The target is Mini-ribonuclease 3 from Cyanophyceae.

Target sequence: MTLSDTQLRSLSPLALAYIGDAVYELFVRSCYLVPPQRVQAYHRQVVSQVRAEQQAHYLELLRPHLTQAEEEITRRGRNAAPKRRQRAQPADYQQATALEALMGYLYLTDSQRLVEVLSYLPLNEEAP

Starting nanobody, numbered sequentially along the chain: EVQLVESGGGLVQAGGSLRLSCVASGITLSNAWMAWYRQPPGNERDWVATILAVLILYADSVKGRFTVSRDNAKNTLYLQMNSLEPEDTATYYCWDYRTRIWGQGTLVTVSS

The predicted pose of the binder on its target:
Amino acid sequence: MTLSDTQLRSLSPLALAYIGDAVYELFVRSCYLVPPQRVQAYHRQVVSQVRAEQQAHYLELLRPHLTQAEEEITRRGRNAAPKRRQRAQPADYQQATALEALMGYLYLTDSQRLVEVLSYLPLNEEAP
Amino acid sequence: EVQLVESGGGLVQAGGSLRLSCVASGITLSNAWMAWYRQPPGNERDWVATILAVLILYADSVKGRFTVSRDNAKNTLYLQMNSLEPEDTATYYCWDYRTRIWGQGTLVTVSS
């Protein structure tokens, strides 16, 4: 999917995070589909990777690999995050929103870069 | 030690087909993030396709013509190339995202 520069600039950081939440979860869920397991086992593995504390940690792992434009997107996402939504620590929630905004941005602009960025994360390292 | 060995390249006429293989050792492909890249003569490596567990992504230039598949029993990644065109001429490489290891490549030449 490709948007024009004008269309991209019109998207709020929260809109980017909205789509990025789905994109990130799609990739995480895909990591655990093979070998086949019961749905409850998939759920437990996915939850461990999408909770705000984990996403905040993952964003920190990514920072050395991000371009200047990508860092700006994470800053905008962090700053746009709602003040209180969840039981997670406020800083973790802001950083999770920043990660999601980055995922949404890359999904809309450069799917190869999205894959490259996600490849720095240990999404697929959980052993049985 | 991780090794990736590509094979199956050769000379083919435009409109033809080839299947490339990438045999892996030292890693298990069933959950690996792998990609195919190609390097046309005198140019830089271009991304062709990526397989992420069950998700497969293709470059626009090869969509509908190329198919990635995996044989876990043989620990082998495949690239089925159909409707080949002269601009597909390149050395094709497989790539493992986790180890950052390239194979040595296999040459595909598409004649008009």

All structures and outcomes here are computed predictions, and none was tested experimentally.

The first variant combined Asn31Trp, Leu55Val and Arg98Thr, which were predicted to make the nanobody a much looser binder. In the starting design, binder Asn31 and Arg98 had hydrogen-bonded to target Asn124, while binder Leu55 had rested against target Leu26 and Ser30. The variant could not be placed reliably on the target, and no single replacement could be blamed. The starting design remained the incumbent, the best design so far and the parent of the next variant.

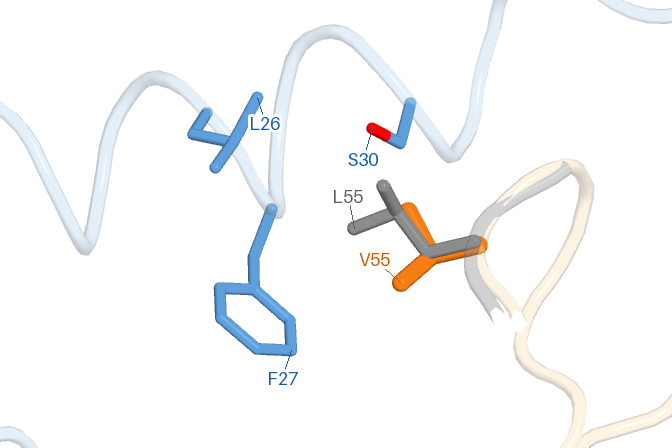
Leu55Val overlaid on the earlier pose beside target Leu26, Phe27 and Ser30, with the old side chain gray, the new one orange and target residues blue. Only one of the repeated predictions is pictured each time, with dashes for its possible hydrogen bonds; the description keeps to bonds found in a majority of the models.

After Leu57Ala, in the binder's CDR2 loop, the predicted affinity was lower. The leucine had only grazed target Val115, and the alanine variant had no dependable binding geometry. Even that marginal hydrophobic contact may have been useful.

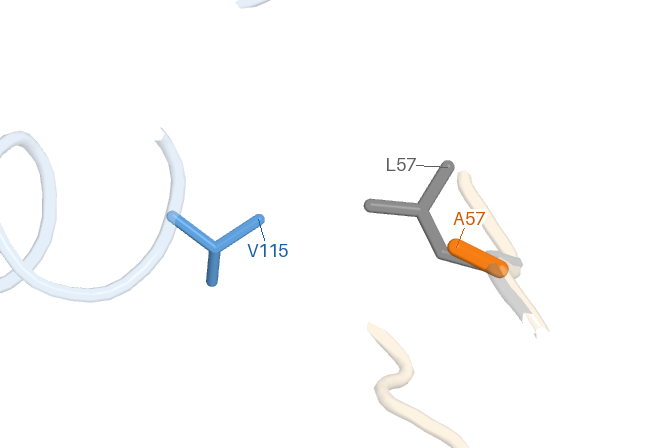
Leu57Ala overlaid on the earlier pose beside target Val115.

With Tyr97Ile in CDR3, the nanobody was expected to bind about as strongly as the incumbent. Tyrosine had packed against target Val115 and Ser119, whereas isoleucine merely brushed them, and binder Leu55 lost its contact with target Ser30. The contacts did not explain why these losses were tolerated, and the tyrosine stayed.

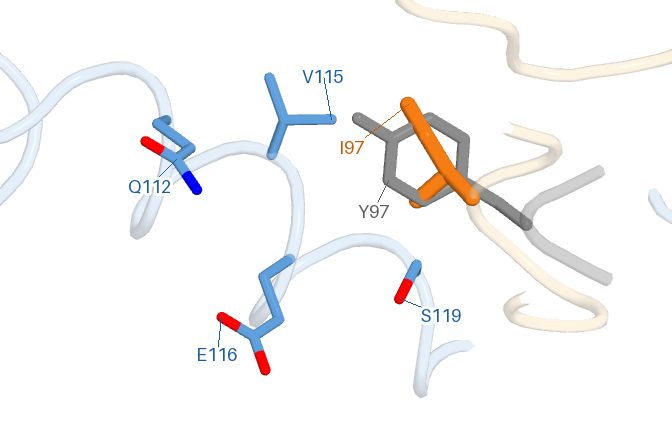
Tyr97Ile with target Gln112, Val115, Glu116 and Ser119.

Leu55Val on its own was computed to be unfavorable for binding. No trustworthy pose emerged, but valine is a carbon shorter than leucine and may have fallen short of target Leu26 and Ser30. The penalty was smaller than in the first variant, suggesting that one or both of the other replacements there had added to the damage.

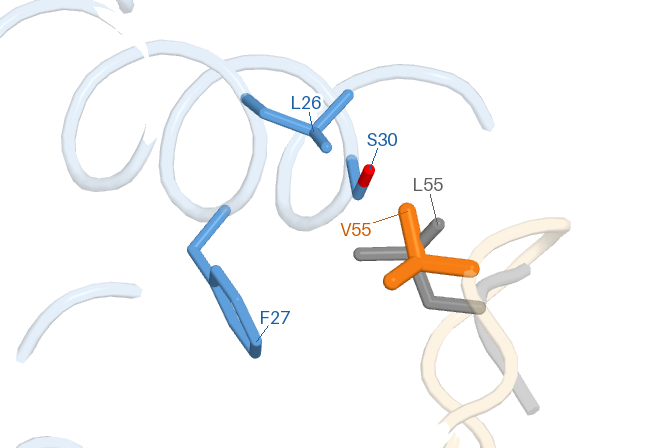
Leu55Val with target Leu26, Phe27 and Ser30.

For the variant pairing Asn31Leu with Arg100Leu, modelled affinity was far lower than the incumbent's. Binder Asn31, in CDR1, had made a backbone hydrogen bond to target Asn124. Binder Arg100, in CDR3, had hydrogen-bonded to target Ser119 and leaned on target Tyr120. A leucine side chain cannot supply the bond to serine, though the new complex was too uncertain to confirm a cause.

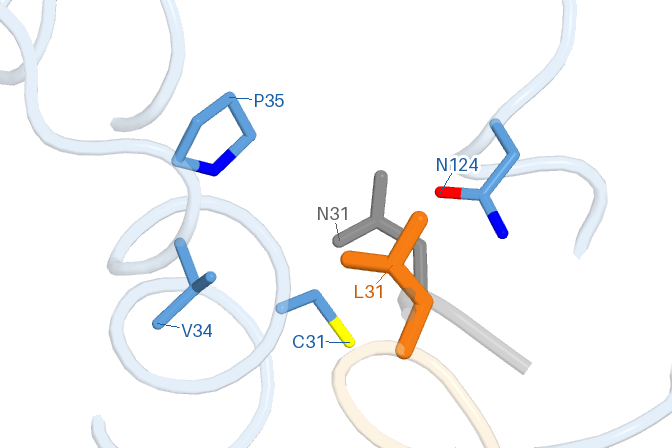
Asn31Leu with target Cys31, Val34, Pro35 and Asn124.

Arg100Phe alone was a predicted setback. Phenylalanine could in principle pack against target Tyr120, but it has no way to hydrogen-bond to target Ser119. With no clear pose to inspect, a reasonable inference was that this site valued arginine's polar tip as well as its long stem.

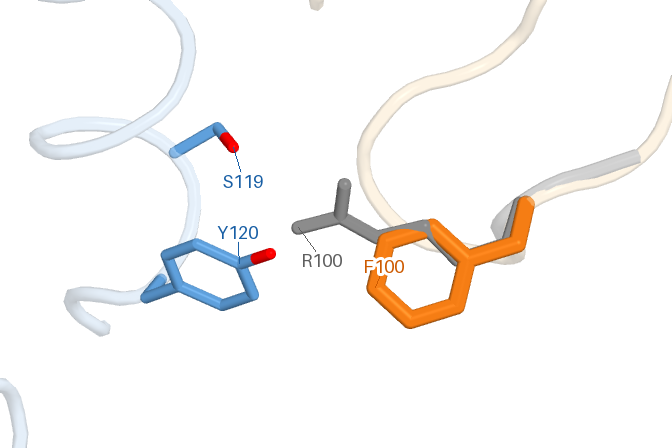
Arg100Phe overlaid on the earlier pose beside target Ser119 and Tyr120.

Together, Leu57Val, Tyr97His and Arg100Ala made for a much looser binder in the prediction. All three shrank side chains that had faced the target helix carrying Val115, Ser119 and Tyr120. Thinner coverage of that helix was a plausible cause, but the variant's placement was unresolved and the effects could not be separated.

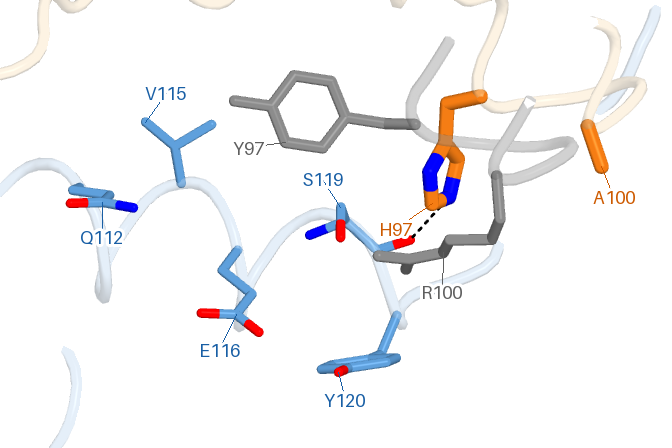
Tyr97His and Arg100Ala with target Gln112, Val115, Glu116, Ser119 and Tyr120.

After Asn31Lys, the computed affinity was higher, and this variant became the incumbent. Lysine kept the same backbone hydrogen bond to target Asn124, so the contacts did not account for the gain. Its positive charge might have suited the target's acidic Glu125 and Glu126, although no salt bridge appeared.

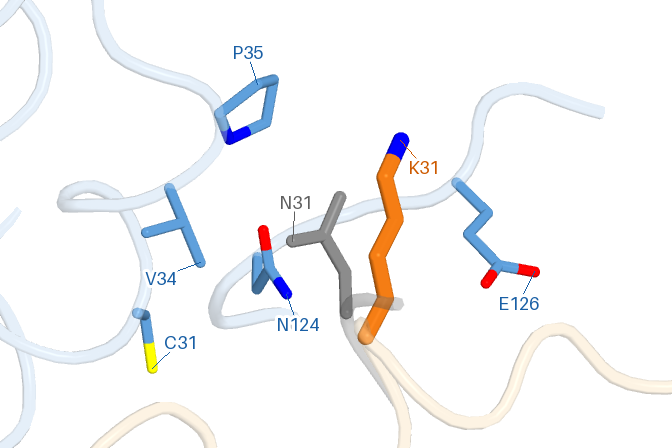
Asn31Lys with target Cys31, Val34, Pro35, Asn124 and Glu126.

Next came Leu52Val, Ala53Val and Leu57Phe, all in CDR2, and this nanobody was predicted to bind far more strongly than the incumbent. Binder Val52 preserved the contacts with target Phe27 and Val115. Binder Val53 traded alanine's packing against target Ser30 for glancing contacts with target Ser30, Cys31, Val34 and Asn124.

The clearest change was at binder position 57, where leucine had skimmed target Phe27 and Val115 and phenylalanine now pressed against both, plus target Ser111. A broad ring plausibly covered this largely hydrophobic patch between two helices better, though this variant alone could not assign the credit. All three replacements were carried forward alongside Lys31.

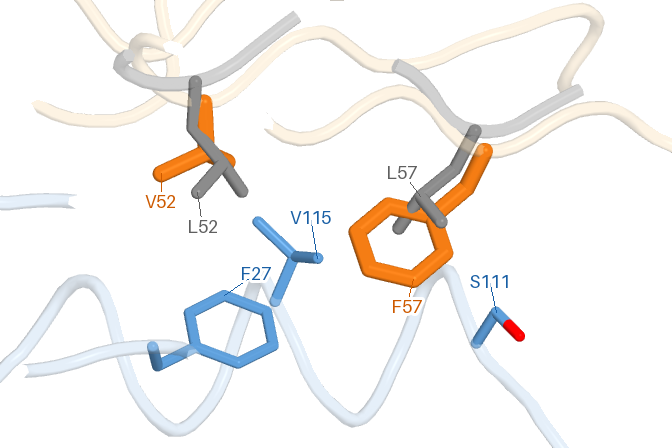
Leu57Phe and Leu52Val with target Phe27, Ser111 and Val115.

The combination of Lys31Gln, Leu55Met and Tyr97Ser was modelled as strongly unfavorable. Binder Gln31 hydrogen-bonded to the backbone of target Val34 in place of the bond to target Asn124, and binder Met55 retained leucine's contacts with target Leu26, Phe27 and Ser30. Binder Tyr97 had by now been covering target Val115, Glu116 and Ser119, while serine scarcely reached the last of these. That lost packing was a likely contributor.

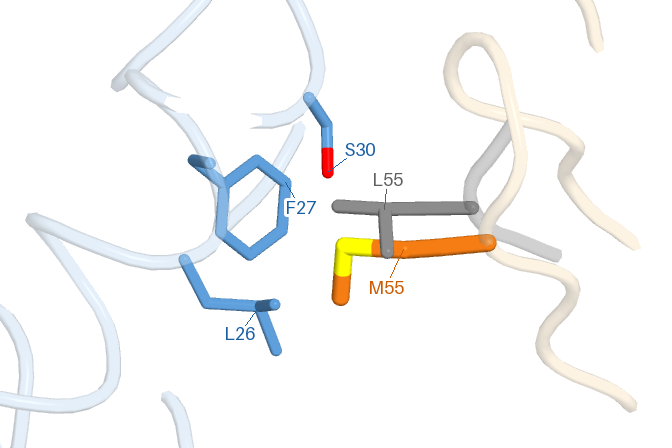
Leu55Met with target Leu26, Phe27 and Ser30.

The variant with Leu55Thr and Tyr97Val had much lower predicted affinity than the incumbent. Threonine exchanged leucine's packing for a hydrogen bond to target Ser30, and valine only brushed target Val115 and Ser119. Binder Arg98 gained a bond to the backbone of target Leu123, but binder Lys31, Val54 and Arg100 each lost a contact. The new hydrogen bonds apparently did not repay the losses.

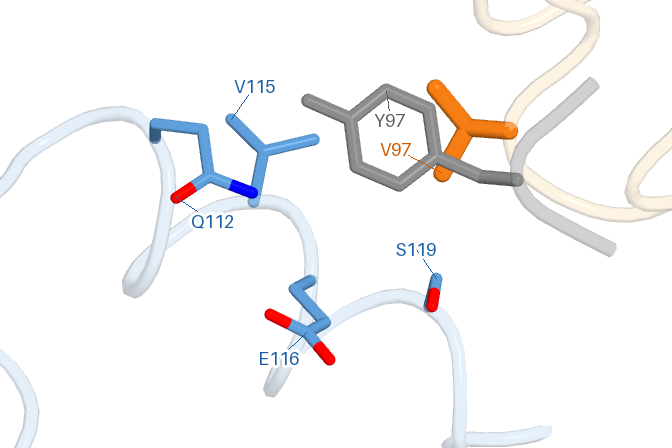
Tyr97Val with target Gln112, Val115, Glu116 and Ser119.

Val52Ile with Tyr97Asn was likely a major setback. Isoleucine held on to target Phe27 but not Val115, and the small, polar asparagine made only faint contact with target Ser119. The disturbance seemed to spread, as binder Trp33 lost target Val115 and Leu123 and binder Tyr37 lost its hydrogen bond to target Gln112, although binder Trp47 picked up target Ser111.

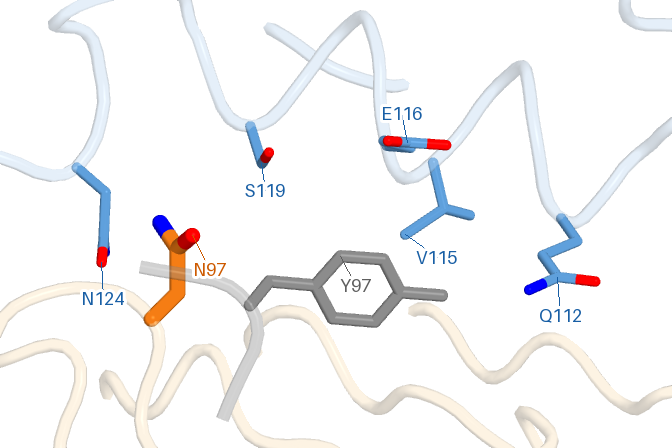
Tyr97Asn with target Gln112, Val115, Glu116, Ser119 and Asn124.

Phe57Asn was expected to make the nanobody a far looser binder. The ring's packing against target Phe27, Ser111 and Val115 vanished, and asparagine found no lasting contact of its own. A new bond from binder Arg98 to the backbone of target Leu123 did not compensate. As a lone replacement, this was good evidence that position 57 benefited from a large hydrophobic side chain.

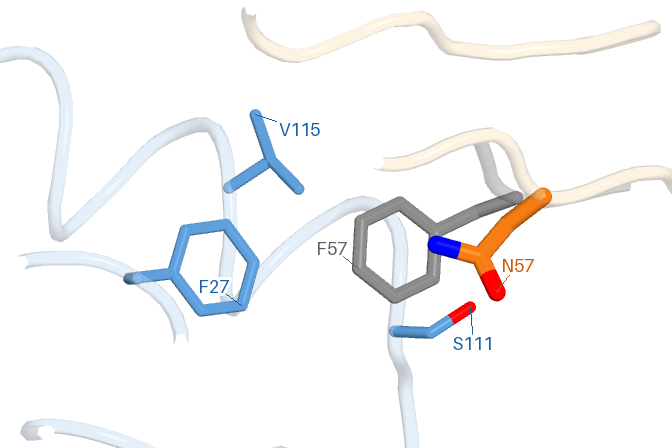
Phe57Asn with target Phe27, Ser111 and Val115.

After Tyr97Arg, the modelled affinity was much lower. Arginine lay against target Ser119 and hydrogen-bonded to the backbones of target Ser119 and Leu121, but it gave up target Val115 and Glu116. Contacts shifted around binder Lys31 and Trp33, while binder Tyr37 and Val52 lost hold of target Gln112 and Val115, respectively. Extra polar bonds seemed a poor trade for the fit around target Val115.

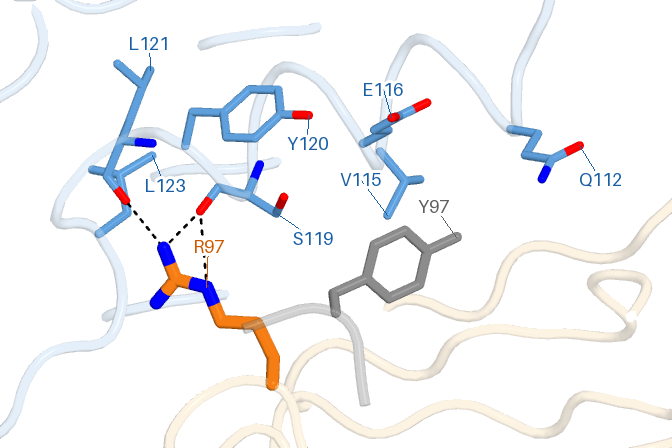
Tyr97Arg with target Gln112, Val115, Glu116, Ser119 and Leu121.

With Tyr97Leu, the nanobody was computed to bind more weakly than the incumbent. Of tyrosine's partners, leucine kept only target Ser119. Binder Val52 also lost target Val115, while binder Arg98 gained a bond to the backbone of target Leu123. The penalty was milder than arginine's, and isoleucine had been tolerated in the starting design, so a sizeable hydrophobic side chain may have done part of the ring's job.

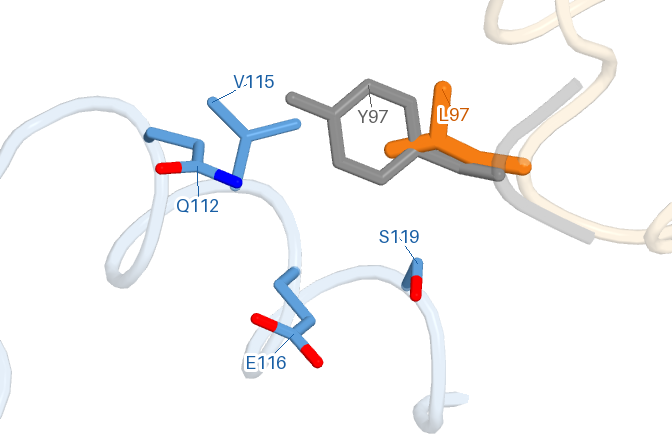
Tyr97Leu with target Gln112, Val115, Glu116 and Ser119.

Trp33Leu together with Arg100Val was predicted to be highly unfavorable. The CDR1 tryptophan had spanned target Cys31, Val115, Leu118, Ser119 and Leu123, a surface probably too wide for leucine. Valine, meanwhile, could not reproduce arginine's bond to target Ser119. No reliable arrangement of the complex emerged, and each replacement's share of the loss remained unknown.

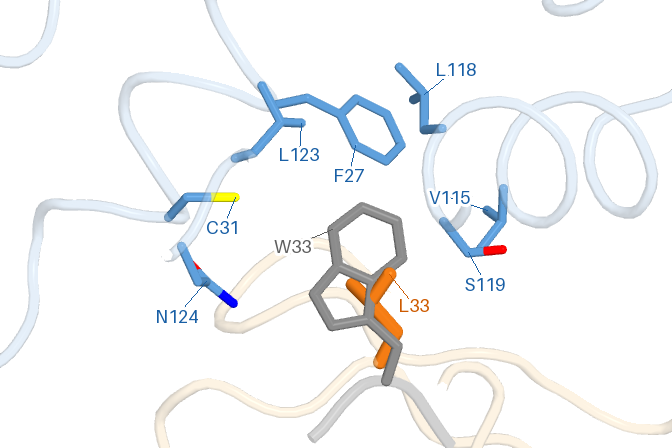
Trp33Leu with target Cys31, Val115, Leu118, Ser119 and Leu123.

For the variant carrying Thr50His, Val53Gln and Arg98Phe, expected affinity was far below the incumbent's. Histidine kept threonine's contact with target Val115, and glutamine settled against target Ser30 and Cys31, which valine had only grazed. Phenylalanine rested on target Ser119 but lacked arginine's bond to the backbone of target Leu121. Binder Lys31, Val54 and Phe57 each lost a contact too, hinting that the new side chains had nudged the interface out of register.

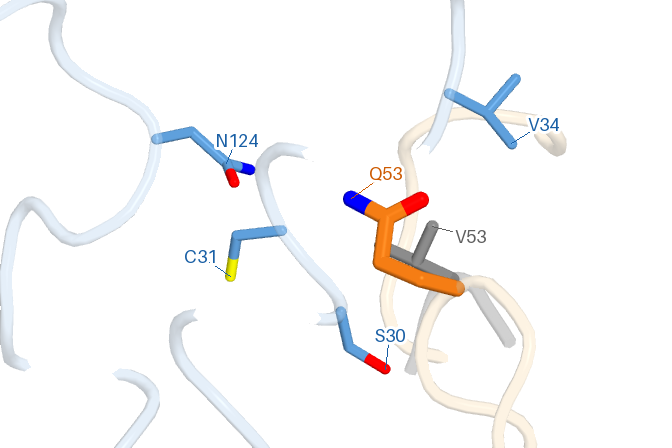
Val53Gln with target Ser30, Cys31, Val34 and Asn124.

Leu55Ile with Thr99Arg was a predicted improvement, and both were kept. Isoleucine packed against target Leu26, Phe27 and Ser30 just as leucine had, and neither residue at binder position 99, in CDR3, touched the target consistently. Binder Val52 and Val54 even lost contacts with target Val115 and Ser30, respectively. The contacts therefore did not explain the gain or show which replacement produced it.

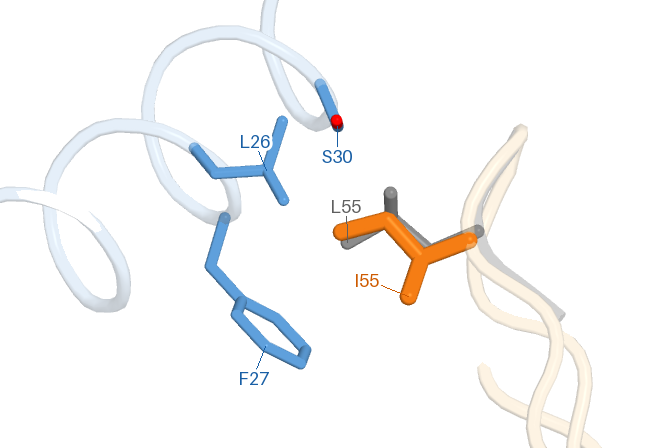
Leu55Ile with target Leu26, Phe27 and Ser30.

That variant was the best overall, with a confidently modelled interface and far stronger predicted binding than the starting design. It carried Asn31Lys, Leu52Val, Ala53Val, Leu55Ile, Leu57Phe and Thr99Arg.

Final sequence: EVQLVESGGGLVQAGGSLRLSCVASGITLSKAWMAWYRQPPGNERDWVATIVVVIIFYADSVKGRFTVSRDNAKNTLYLQMNSLEPEDTATYYCWDYRRRIWGQGTLVTVSS

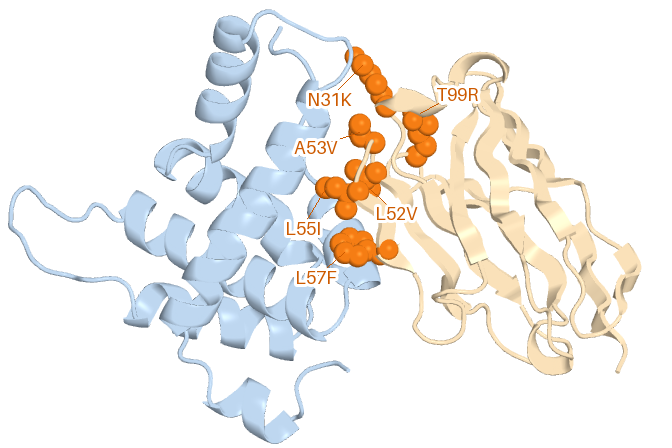
The whole final complex, with the target pale blue, the binder pale orange and the side chains that differ from the start as orange spheres.

For this target, the predictions favored broad hydrophobic coverage of the helices bearing its Phe27 and Val115. On the binder, that meant aromatic rings: Phe57 against target Phe27, Tyr107, Ser111 and Val115, Tyr97 across target Val115, Glu116 and Ser119, and Trp33 reaching from target Cys31 to Leu123, although the tryptophan was never replaced alone. Binder position 55 did best with leucine or isoleucine against target Leu26, Phe27 and Ser30, with valines at 52 to 54 packing alongside.

Around that core, the favored binder kept polar side chains that could reach a partner: Arg100 for target Ser119, Arg98 for target Asn124 and the Leu121 backbone, and framework Tyr37 for target Gln112. Lysine was preferred to asparagine at binder position 31. The predictions argued against shrinking binder positions 55 and 57, putting small or charged residues at 97, swapping Arg100 for a hydrophobic residue, and giving up packing for an extra hydrogen bond.